Interviewer: The target is a DUF1652 domain-containing protein from the Pseudomonas syringae group: MYSKPDLQRILETAFSPSRCECVMAANDTFSVKLLNPESGDLQLYVTGMPLSELSTSRSIARLVLSLKEQRDLMGQMELSMKRLG

The starting nanobody, numbered sequentially, is: QVQLVESVGGLVQPGDSLRLSCAASGPSLSFYNMAWFRQVPGKEREFVSHISSSGFTFYADSVEGRFTISRDSAKRTVYLQMNTLAPEDTAAYYCAAISNYIIISRSADQYDSWGQGTLVTVSS

Predicted starting complex, target first:
């Protein structure tokens, strides 16, 4: 199984072009911030996730894909709100 | 502000199924991340399941494969389908929401709107 430093490296490289700040907490949870690489604006913040979500390469890939899709949809929803207002 | 009201829970037998619903009123729910938590007296609220504004779902290990979260934003309702219930599922169940839509969390402290809770009892 992956070590915490290995998991952190995997997550921090998985979300290009977004900059990823990953924290592995002492209570066996992790958090992920995805940031716009040019502006530094926060795109998505995930907290309180159990390390068990990172137990296999399949579960990691599923999580990464899900978070990328959430990030992209949040961006689309934010643009739609600005257009309406 | 979002107001959340859970359906009436129930007393069921082990192996039974039960569906909870959470009716919401207020701003459009298409932008809110929603979750179910549960609590046994004397313990902290425990994460059960989450559905993000984009429709992606996450589950606690203890319920994955047995519980399904879904939502009908046109009716402003979130559902929790609970199958294969066991005595350890006995708890008060709470519907919760995060108004800051860029936040996804399994931690109760991130949720800023809560229902009143509904009791589910699974007995022999």
């Amino acid at each position: 199984m992956y070590s915490k430093p290995d998991l952190q490296r995997i997550l921090e490289t998985a979300f290009s072009p977004s900059r990823c700040e990953c924290v592995m907490a002492a209570n066996d949870t992790f958090s992920v911030k995805l940031l716009n690489p040019e502006s530094g604006d926060l795109q998505l913040y995930v907290t309180g996730m159990p390390l068990s979500e990172l137990s296999t390469s399949r579960s990691i890939a599923r999580l990464v894909l899900s978070l990328k899709e959430q990030r992209d949809l949040m961006g689309q929803m934010e643009l739609s709100m600005k257009r309406l207002g | 502000q979002v107001q959340l009201v859970e359906s009436v829970g129930g007393l069921v037998q082990p192996g039974d199924s039960l569906r909870l619903s959470c009716a919401a009123s207020g701003p459009s729910l298409s932008f809110y991340n929603m979750a179910w938590f549960r609590q046994v007296p004397g313990k902290e609220r425990e994460f059960v399941s989450h559905i993000s504004s984009s429709g992606f779902t996450f589950y606690a290990d203890s319920v994955e494969g047995r519980f399904t979260i879904s939502r009908d934003s046109a009716k402003r309702t979130v559902y929790l389908q609970m199958n294969t219930l066991a005595p350890e599922d006995t708890a008060a169940y709470y519907c919760a929401a995060i108004s800051n839509y860029i936040i996804i969390s399994r931690s109760a402290d991130q949720y800023d709107s809560w229902g009143q809770g509904t009791l589910v009892t699974v007995s022999s």

Designer: All structures and binding effects here come from computational prediction, not laboratory measurement.

Interviewer: The first candidate changes the nanobody's phenylalanine 31 to tyrosine, serine 53 to tryptophan, serine 54 to isoleucine and serine 105 to aspartate. What do the originals touch?

Designer: On the target, Phe31 meets Met77 and Met81, Ser53 meets Met77, Ser54 meets Leu73 and hydrogen-bonds to Gln70, and Ser105 hydrogen-bonds to Thr47. The set is predicted to be deleterious. No reliable pose emerges, and no single mutation can be blamed.

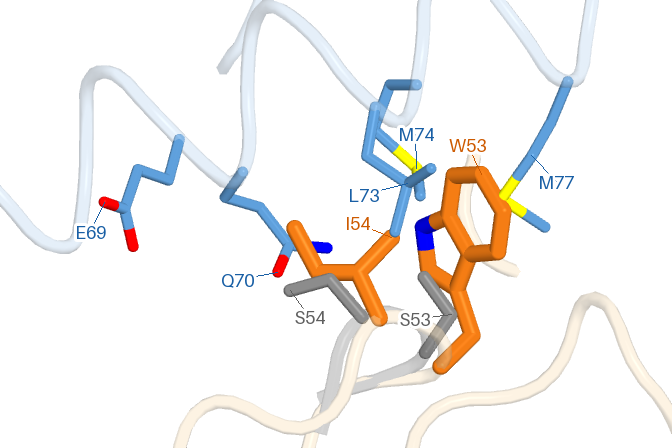
Serine 53 to tryptophan and serine 54 to isoleucine, overlaid on the earlier pose, with old side chains gray, new ones orange and target residues, including Gln70 and Met77, blue. Here and below, any dashes link polar atoms that lie close in one sampled model; the description keeps to bonds found in a majority of the models.

Interviewer: What about asparagine 33 to arginine with isoleucine 104 to leucine?

Designer: Asn33 has no steady contact. Ile104, in CDR3, rests against target Leu44, Val46 and Gln70 and pairs its backbone with Tyr45 and Thr47. The prediction is deleterious, with placement uncertain; either new shape might fit poorly.

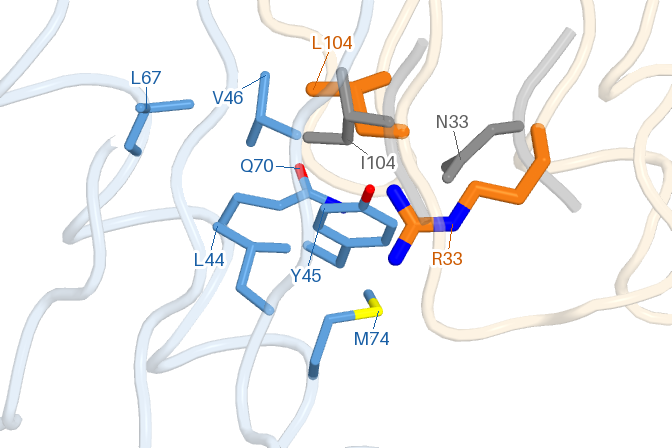
Both mutations, at 33 and 104, overlaid on the earlier pose near target Leu44 and Val46.

Interviewer: Next come phenylalanine 31 to arginine, serine 52 to lysine, phenylalanine 56 to tyrosine and isoleucine 103 to valine.

Designer: Phe31 touches the target's methionines and Ser52 hydrogen-bonds to its Gln70; the other two only graze it. These are predicted to be deleterious. Without a dependable pose, I can only suspect that long, charged side chains suit those sites badly.

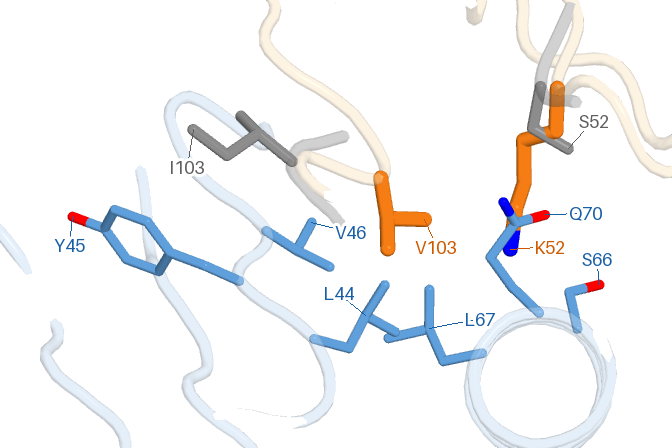
Serine 52 to lysine and isoleucine 103 to valine, overlaid on the earlier pose near target Gln70 and Tyr45.

Interviewer: And phenylalanine 56 to tyrosine, phenylalanine 58 to serine, isoleucine 104 to lysine and arginine 106 to threonine?

Designer: Besides the contacts already described, Phe58 touches target Met49, while Arg106 covers Met49 and Pro50, pairs with Thr47's backbone and salt-bridges Glu53. The combination is predicted to be deleterious. Docking becomes uncertain, possibly because so much nonpolar contact is sacrificed.

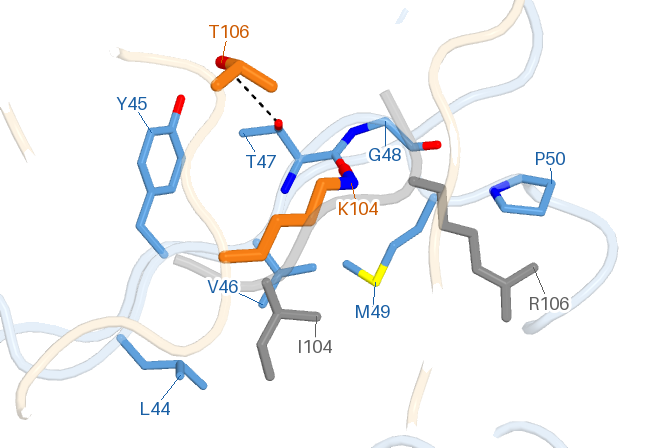
Isoleucine 104 to lysine and arginine 106 to threonine beside target Leu44 through Pro50.

Interviewer: How about isoleucine 102 to asparagine alone?

Designer: Ile102 touches target Leu42 and pairs with Tyr45's backbone. Asparagine is predicted to be beneficial and enters the running best. It keeps both contacts and adds a hydrogen bond to the backbone of target Gln43, plausibly securing CDR3 along that strand.

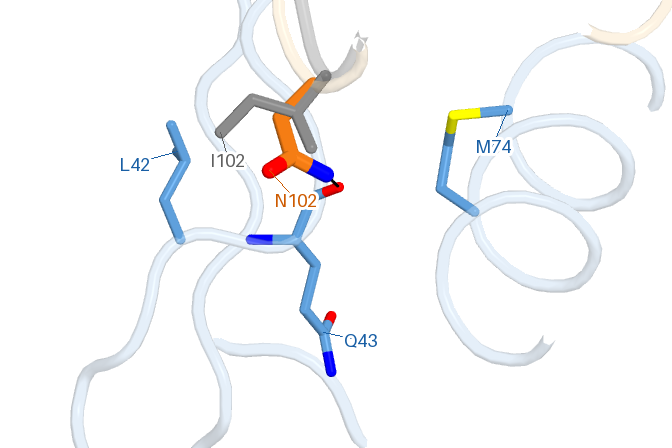
Isoleucine 102 to asparagine near target Leu42 and Gln43.

Interviewer: Then phenylalanine 56 to valine?

Designer: Phe56, in CDR2, now lies against the target's helix at Ser66 and Gln70. Valine is predicted to be deleterious here, leaving no trustworthy pose. The ring's contact may matter in this background.

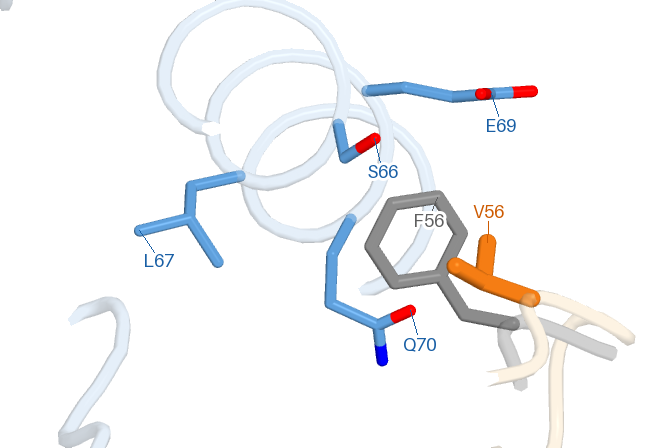
Phenylalanine 56 to valine near target Ser66 and Gln70.

Interviewer: Suppose phenylalanine 56 to valine accompanies asparagine 102 to leucine, arginine 106 to tyrosine and serine 107 to alanine.

Designer: The first three hold the contacts just discussed, and Ser107 skims target Thr47 and Gly48. Together they are predicted to be beneficial, and all four carry forward. Val56 meets target Ser66, Glu69 and Gln70, and Leu102 keeps only its backbone pairing. Tyr106 gives up the salt bridge but covers target Val46, Met49 and Pro50. That nonpolar fit may help, though credit cannot be separated. Valine's effect evidently depends on context.

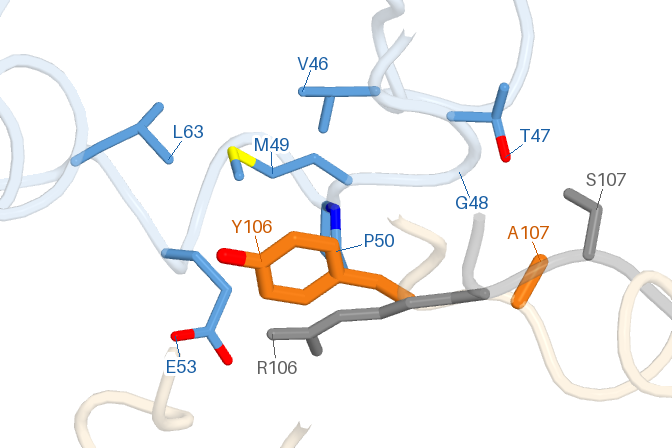
Arginine 106 to tyrosine and serine 107 to alanine near target Val46, Met49 and Pro50.

Interviewer: What does serine 105 to alanine do?

Designer: Ser105 hydrogen-bonds to target Thr47. The change is predicted to be neutral and is not kept. Alanine scarcely reaches Thr47, but the nanobody's Gln110 settles against it, perhaps compensating.

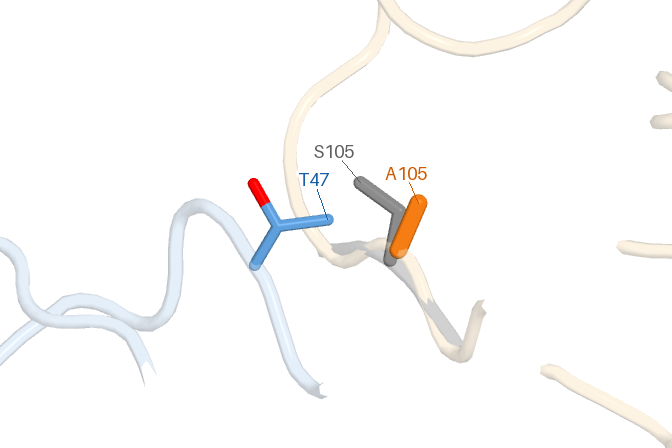
Serine 105 to alanine beside target Thr47.

Interviewer: And serine 105 to aspartate with tyrosine 106 to arginine?

Designer: These residues hold target Thr47 and the patch around Met49. The predicted effect is strongly deleterious, with no convincing pose. Arginine served in earlier designs, which casts suspicion on aspartate, although losing the ring could also contribute.

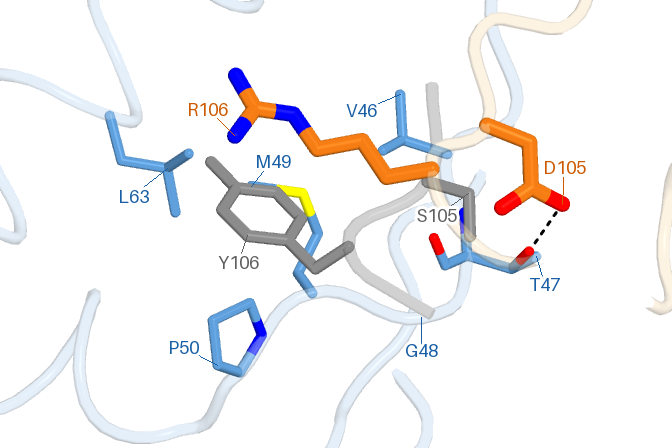
Serine 105 to aspartate and tyrosine 106 to arginine near target Thr47 and Met49.

Interviewer: What if leucine 102 to glycine joins serine 105 to alanine?

Designer: Leu102 pairs with target Tyr45's backbone, and Ser105 bonds to Thr47. This candidate is predicted to be deleterious. The pairing survives, but since the alanine alone looks neutral, glycine is the likelier cause, perhaps by loosening the loop.

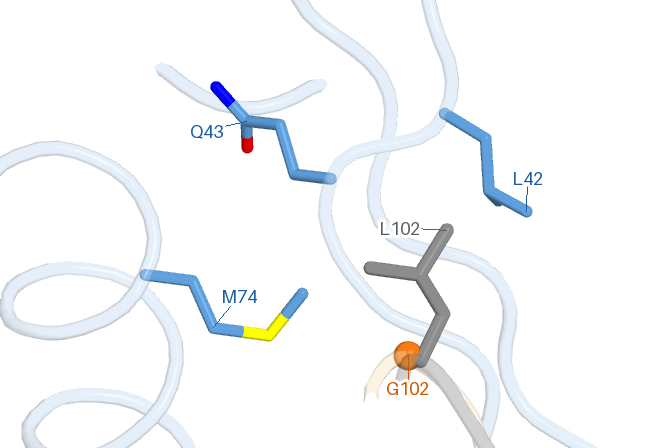
Leucine 102 to glycine near target Leu42, Gln43 and Met74.

Interviewer: Now leucine 29 to valine and serine 54 to leucine.

Designer: Leu29 has no lasting contact, and Ser54 now touches only target Leu73. Both join the running best, as the pair is predicted to be beneficial. Leu54 reaches target Leu73 and Met74, a natural match for a greasy side chain. Val29 stays off the interface, though an indirect contribution remains possible.

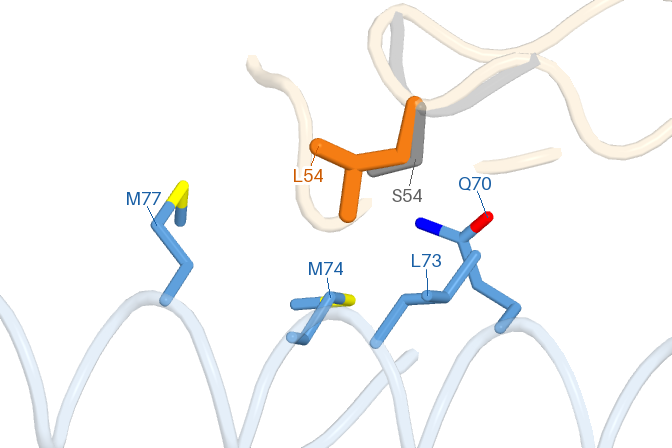
Serine 54 to leucine near target Leu73 and Met74.

Interviewer: Serine 30 to asparagine?

Designer: Ser30, in CDR1, makes no steady target contact. The prediction is neutral, so serine stays. Asparagine finds no partner either.

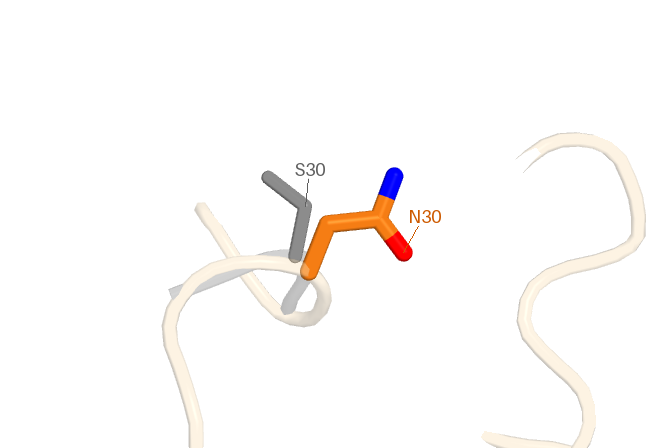
Serine 30 to asparagine, with no target residue close enough to draw.

Interviewer: And serine 30 to asparagine plus glutamine 110 to serine?

Designer: Gln110 only brushes target Thr47. Again the effect is predicted to be neutral, and neither is kept. Ser110 remains peripheral, while the nanobody's Ser105 loses its bonds to Thr47, further suggesting they are dispensable.

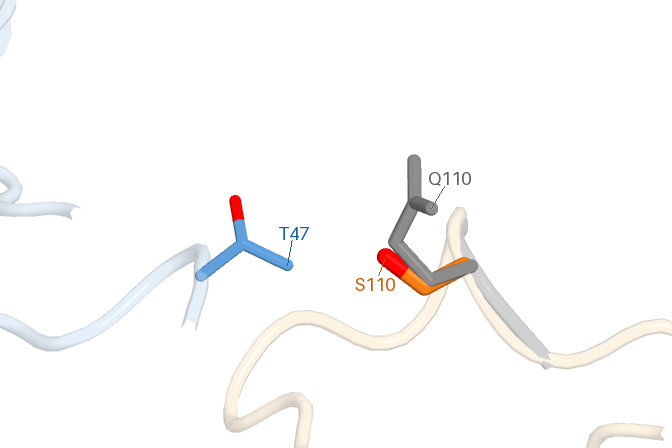
Glutamine 110 to serine near target Thr47.

Interviewer: What about isoleucine 104 to leucine with tyrosine 106 to glutamate?

Designer: Ile104 pairs with the target strand, and Tyr106 covers target Val46, Met49, Pro50 and Glu53. This is predicted to be strongly deleterious. Leu104 preserves the pairing, but Glu106 loses its backbone bond to target Thr47 and brings negative charge near Glu53, making repulsion a likely contributor.

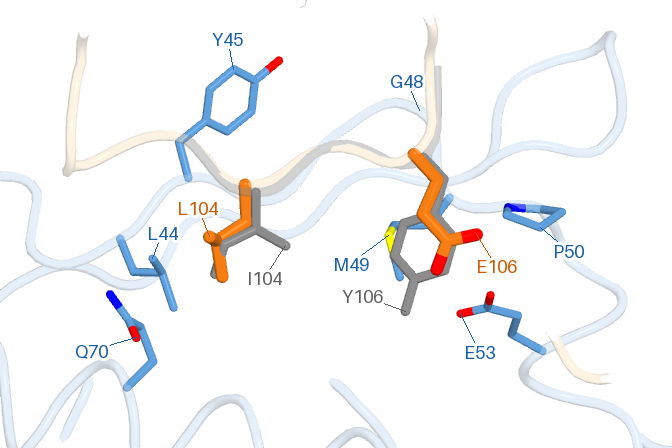
Isoleucine 104 to leucine and tyrosine 106 to glutamate near target Leu44, Met49 and Glu53.

Interviewer: Take serine 28 to threonine, leucine 54 to threonine, valine 56 to phenylalanine and tyrosine 101 to glycine.

Designer: Ser28 is off the interface. The others line the target helix, with Tyr101 against Met74 and Met77. The group is predicted to be deleterious. Thr54 and Gly101 hydrogen-bond to target Gln70, but both lose Met74, and Gly101 loses Met77 too. The new bonds may not repay that packing.

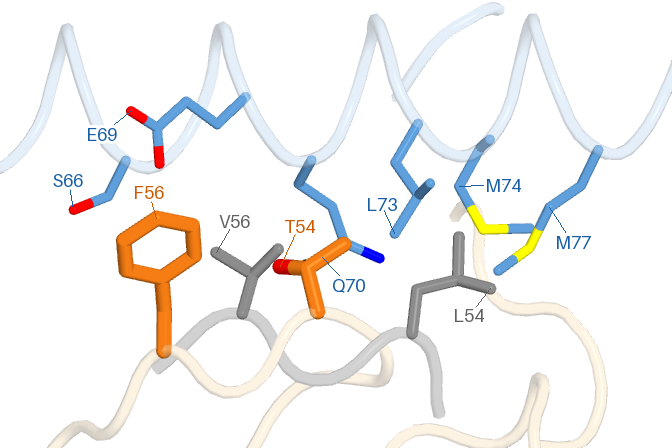
Leucine 54 to threonine and valine 56 to phenylalanine near target Ser66, Gln70 and Leu73.

Interviewer: And tyrosine 59 to phenylalanine, tyrosine 101 to phenylalanine, isoleucine 103 to valine and tyrosine 106 to aspartate?

Designer: Tyr59 and Ile103 make glancing contact, while Tyr101 and Tyr106 cover the target's nonpolar patches. A strongly deleterious effect is predicted, with no credible pose. Asp106 is the least conservative mutation and may be repelled by target Glu53, but it is not isolated.

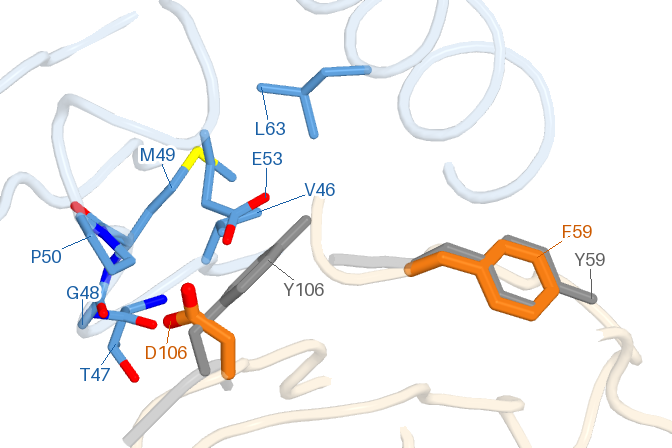
Tyrosine 59 to phenylalanine and tyrosine 106 to aspartate, overlaid on the earlier pose near target Met49 and Glu53.

Interviewer: How about serine 52 to threonine, leucine 54 to threonine, leucine 102 to arginine and alanine 107 to serine?

Designer: On the target, Ser52 bonds to Gln70, Leu54 and Leu102 both touch Met74, and Ala107 skims Thr47 and Gly48. The set is predicted to be neutral and is not adopted. Both threonines bond to target Gln70, while Arg102 salt-bridges Glu78 and bonds to the Leu42 and Gln43 backbone. Desolvating these polar groups may offset the gains.

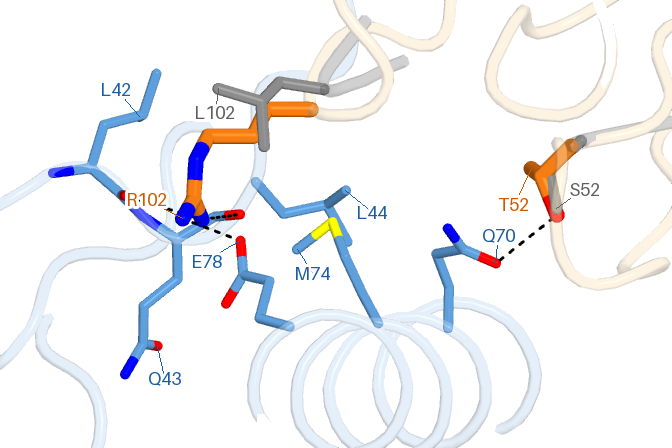
Serine 52 to threonine and leucine 102 to arginine near target Gln43, Gln70 and Glu78.

Interviewer: Which design is best overall?

Designer: The one carrying Val29, Leu54, Val56, Leu102, Tyr106 and Ala107, predicted to bind far better than the start: QVQLVESVGGLVQPGDSLRLSCAASGPSVSFYNMAWFRQVPGKEREFVSHISSLGVTFYADSVEGRFTISRDSAKRTVYLQMNTLAPEDTAAYYCAAISNYLIISYAADQYDSWGQGTLVTVSS

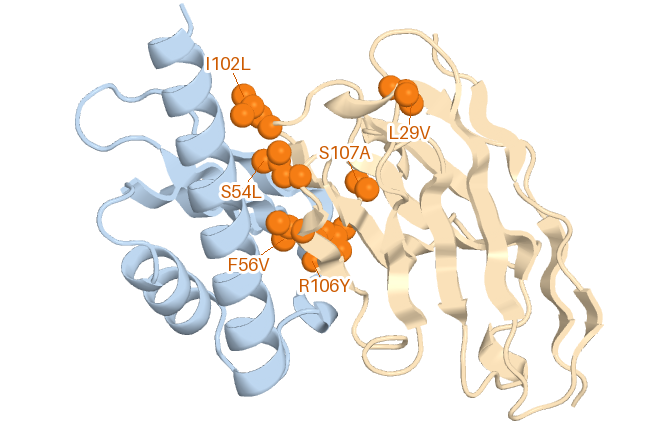
The final complex, target pale blue and nanobody pale orange, with changed side chains as orange spheres.

Interviewer: What does this target want from a binder?

Designer: The predictions favor CDR3 backbone pairing through positions 102, 104 and 106 with target Tyr45 and Thr47, and an aromatic ring at 106 over target Val46, Met49 and Pro50. Against the target's helix, they favor a small hydrogen-bonding residue at 52 for Gln70, nonpolar side chains at 54, 56 and 58, and tyrosine at 101 for Met74 and Met77. The nanobody's framework Asp61 and Glu64 add salt bridges to target Arg62.

Position 102 accepts varied side chains, and 105 tolerates alanine. The predictions disfavor acidic residues at 105 or 106 and glycine at 101 or 102, though those warnings come from combined mutations.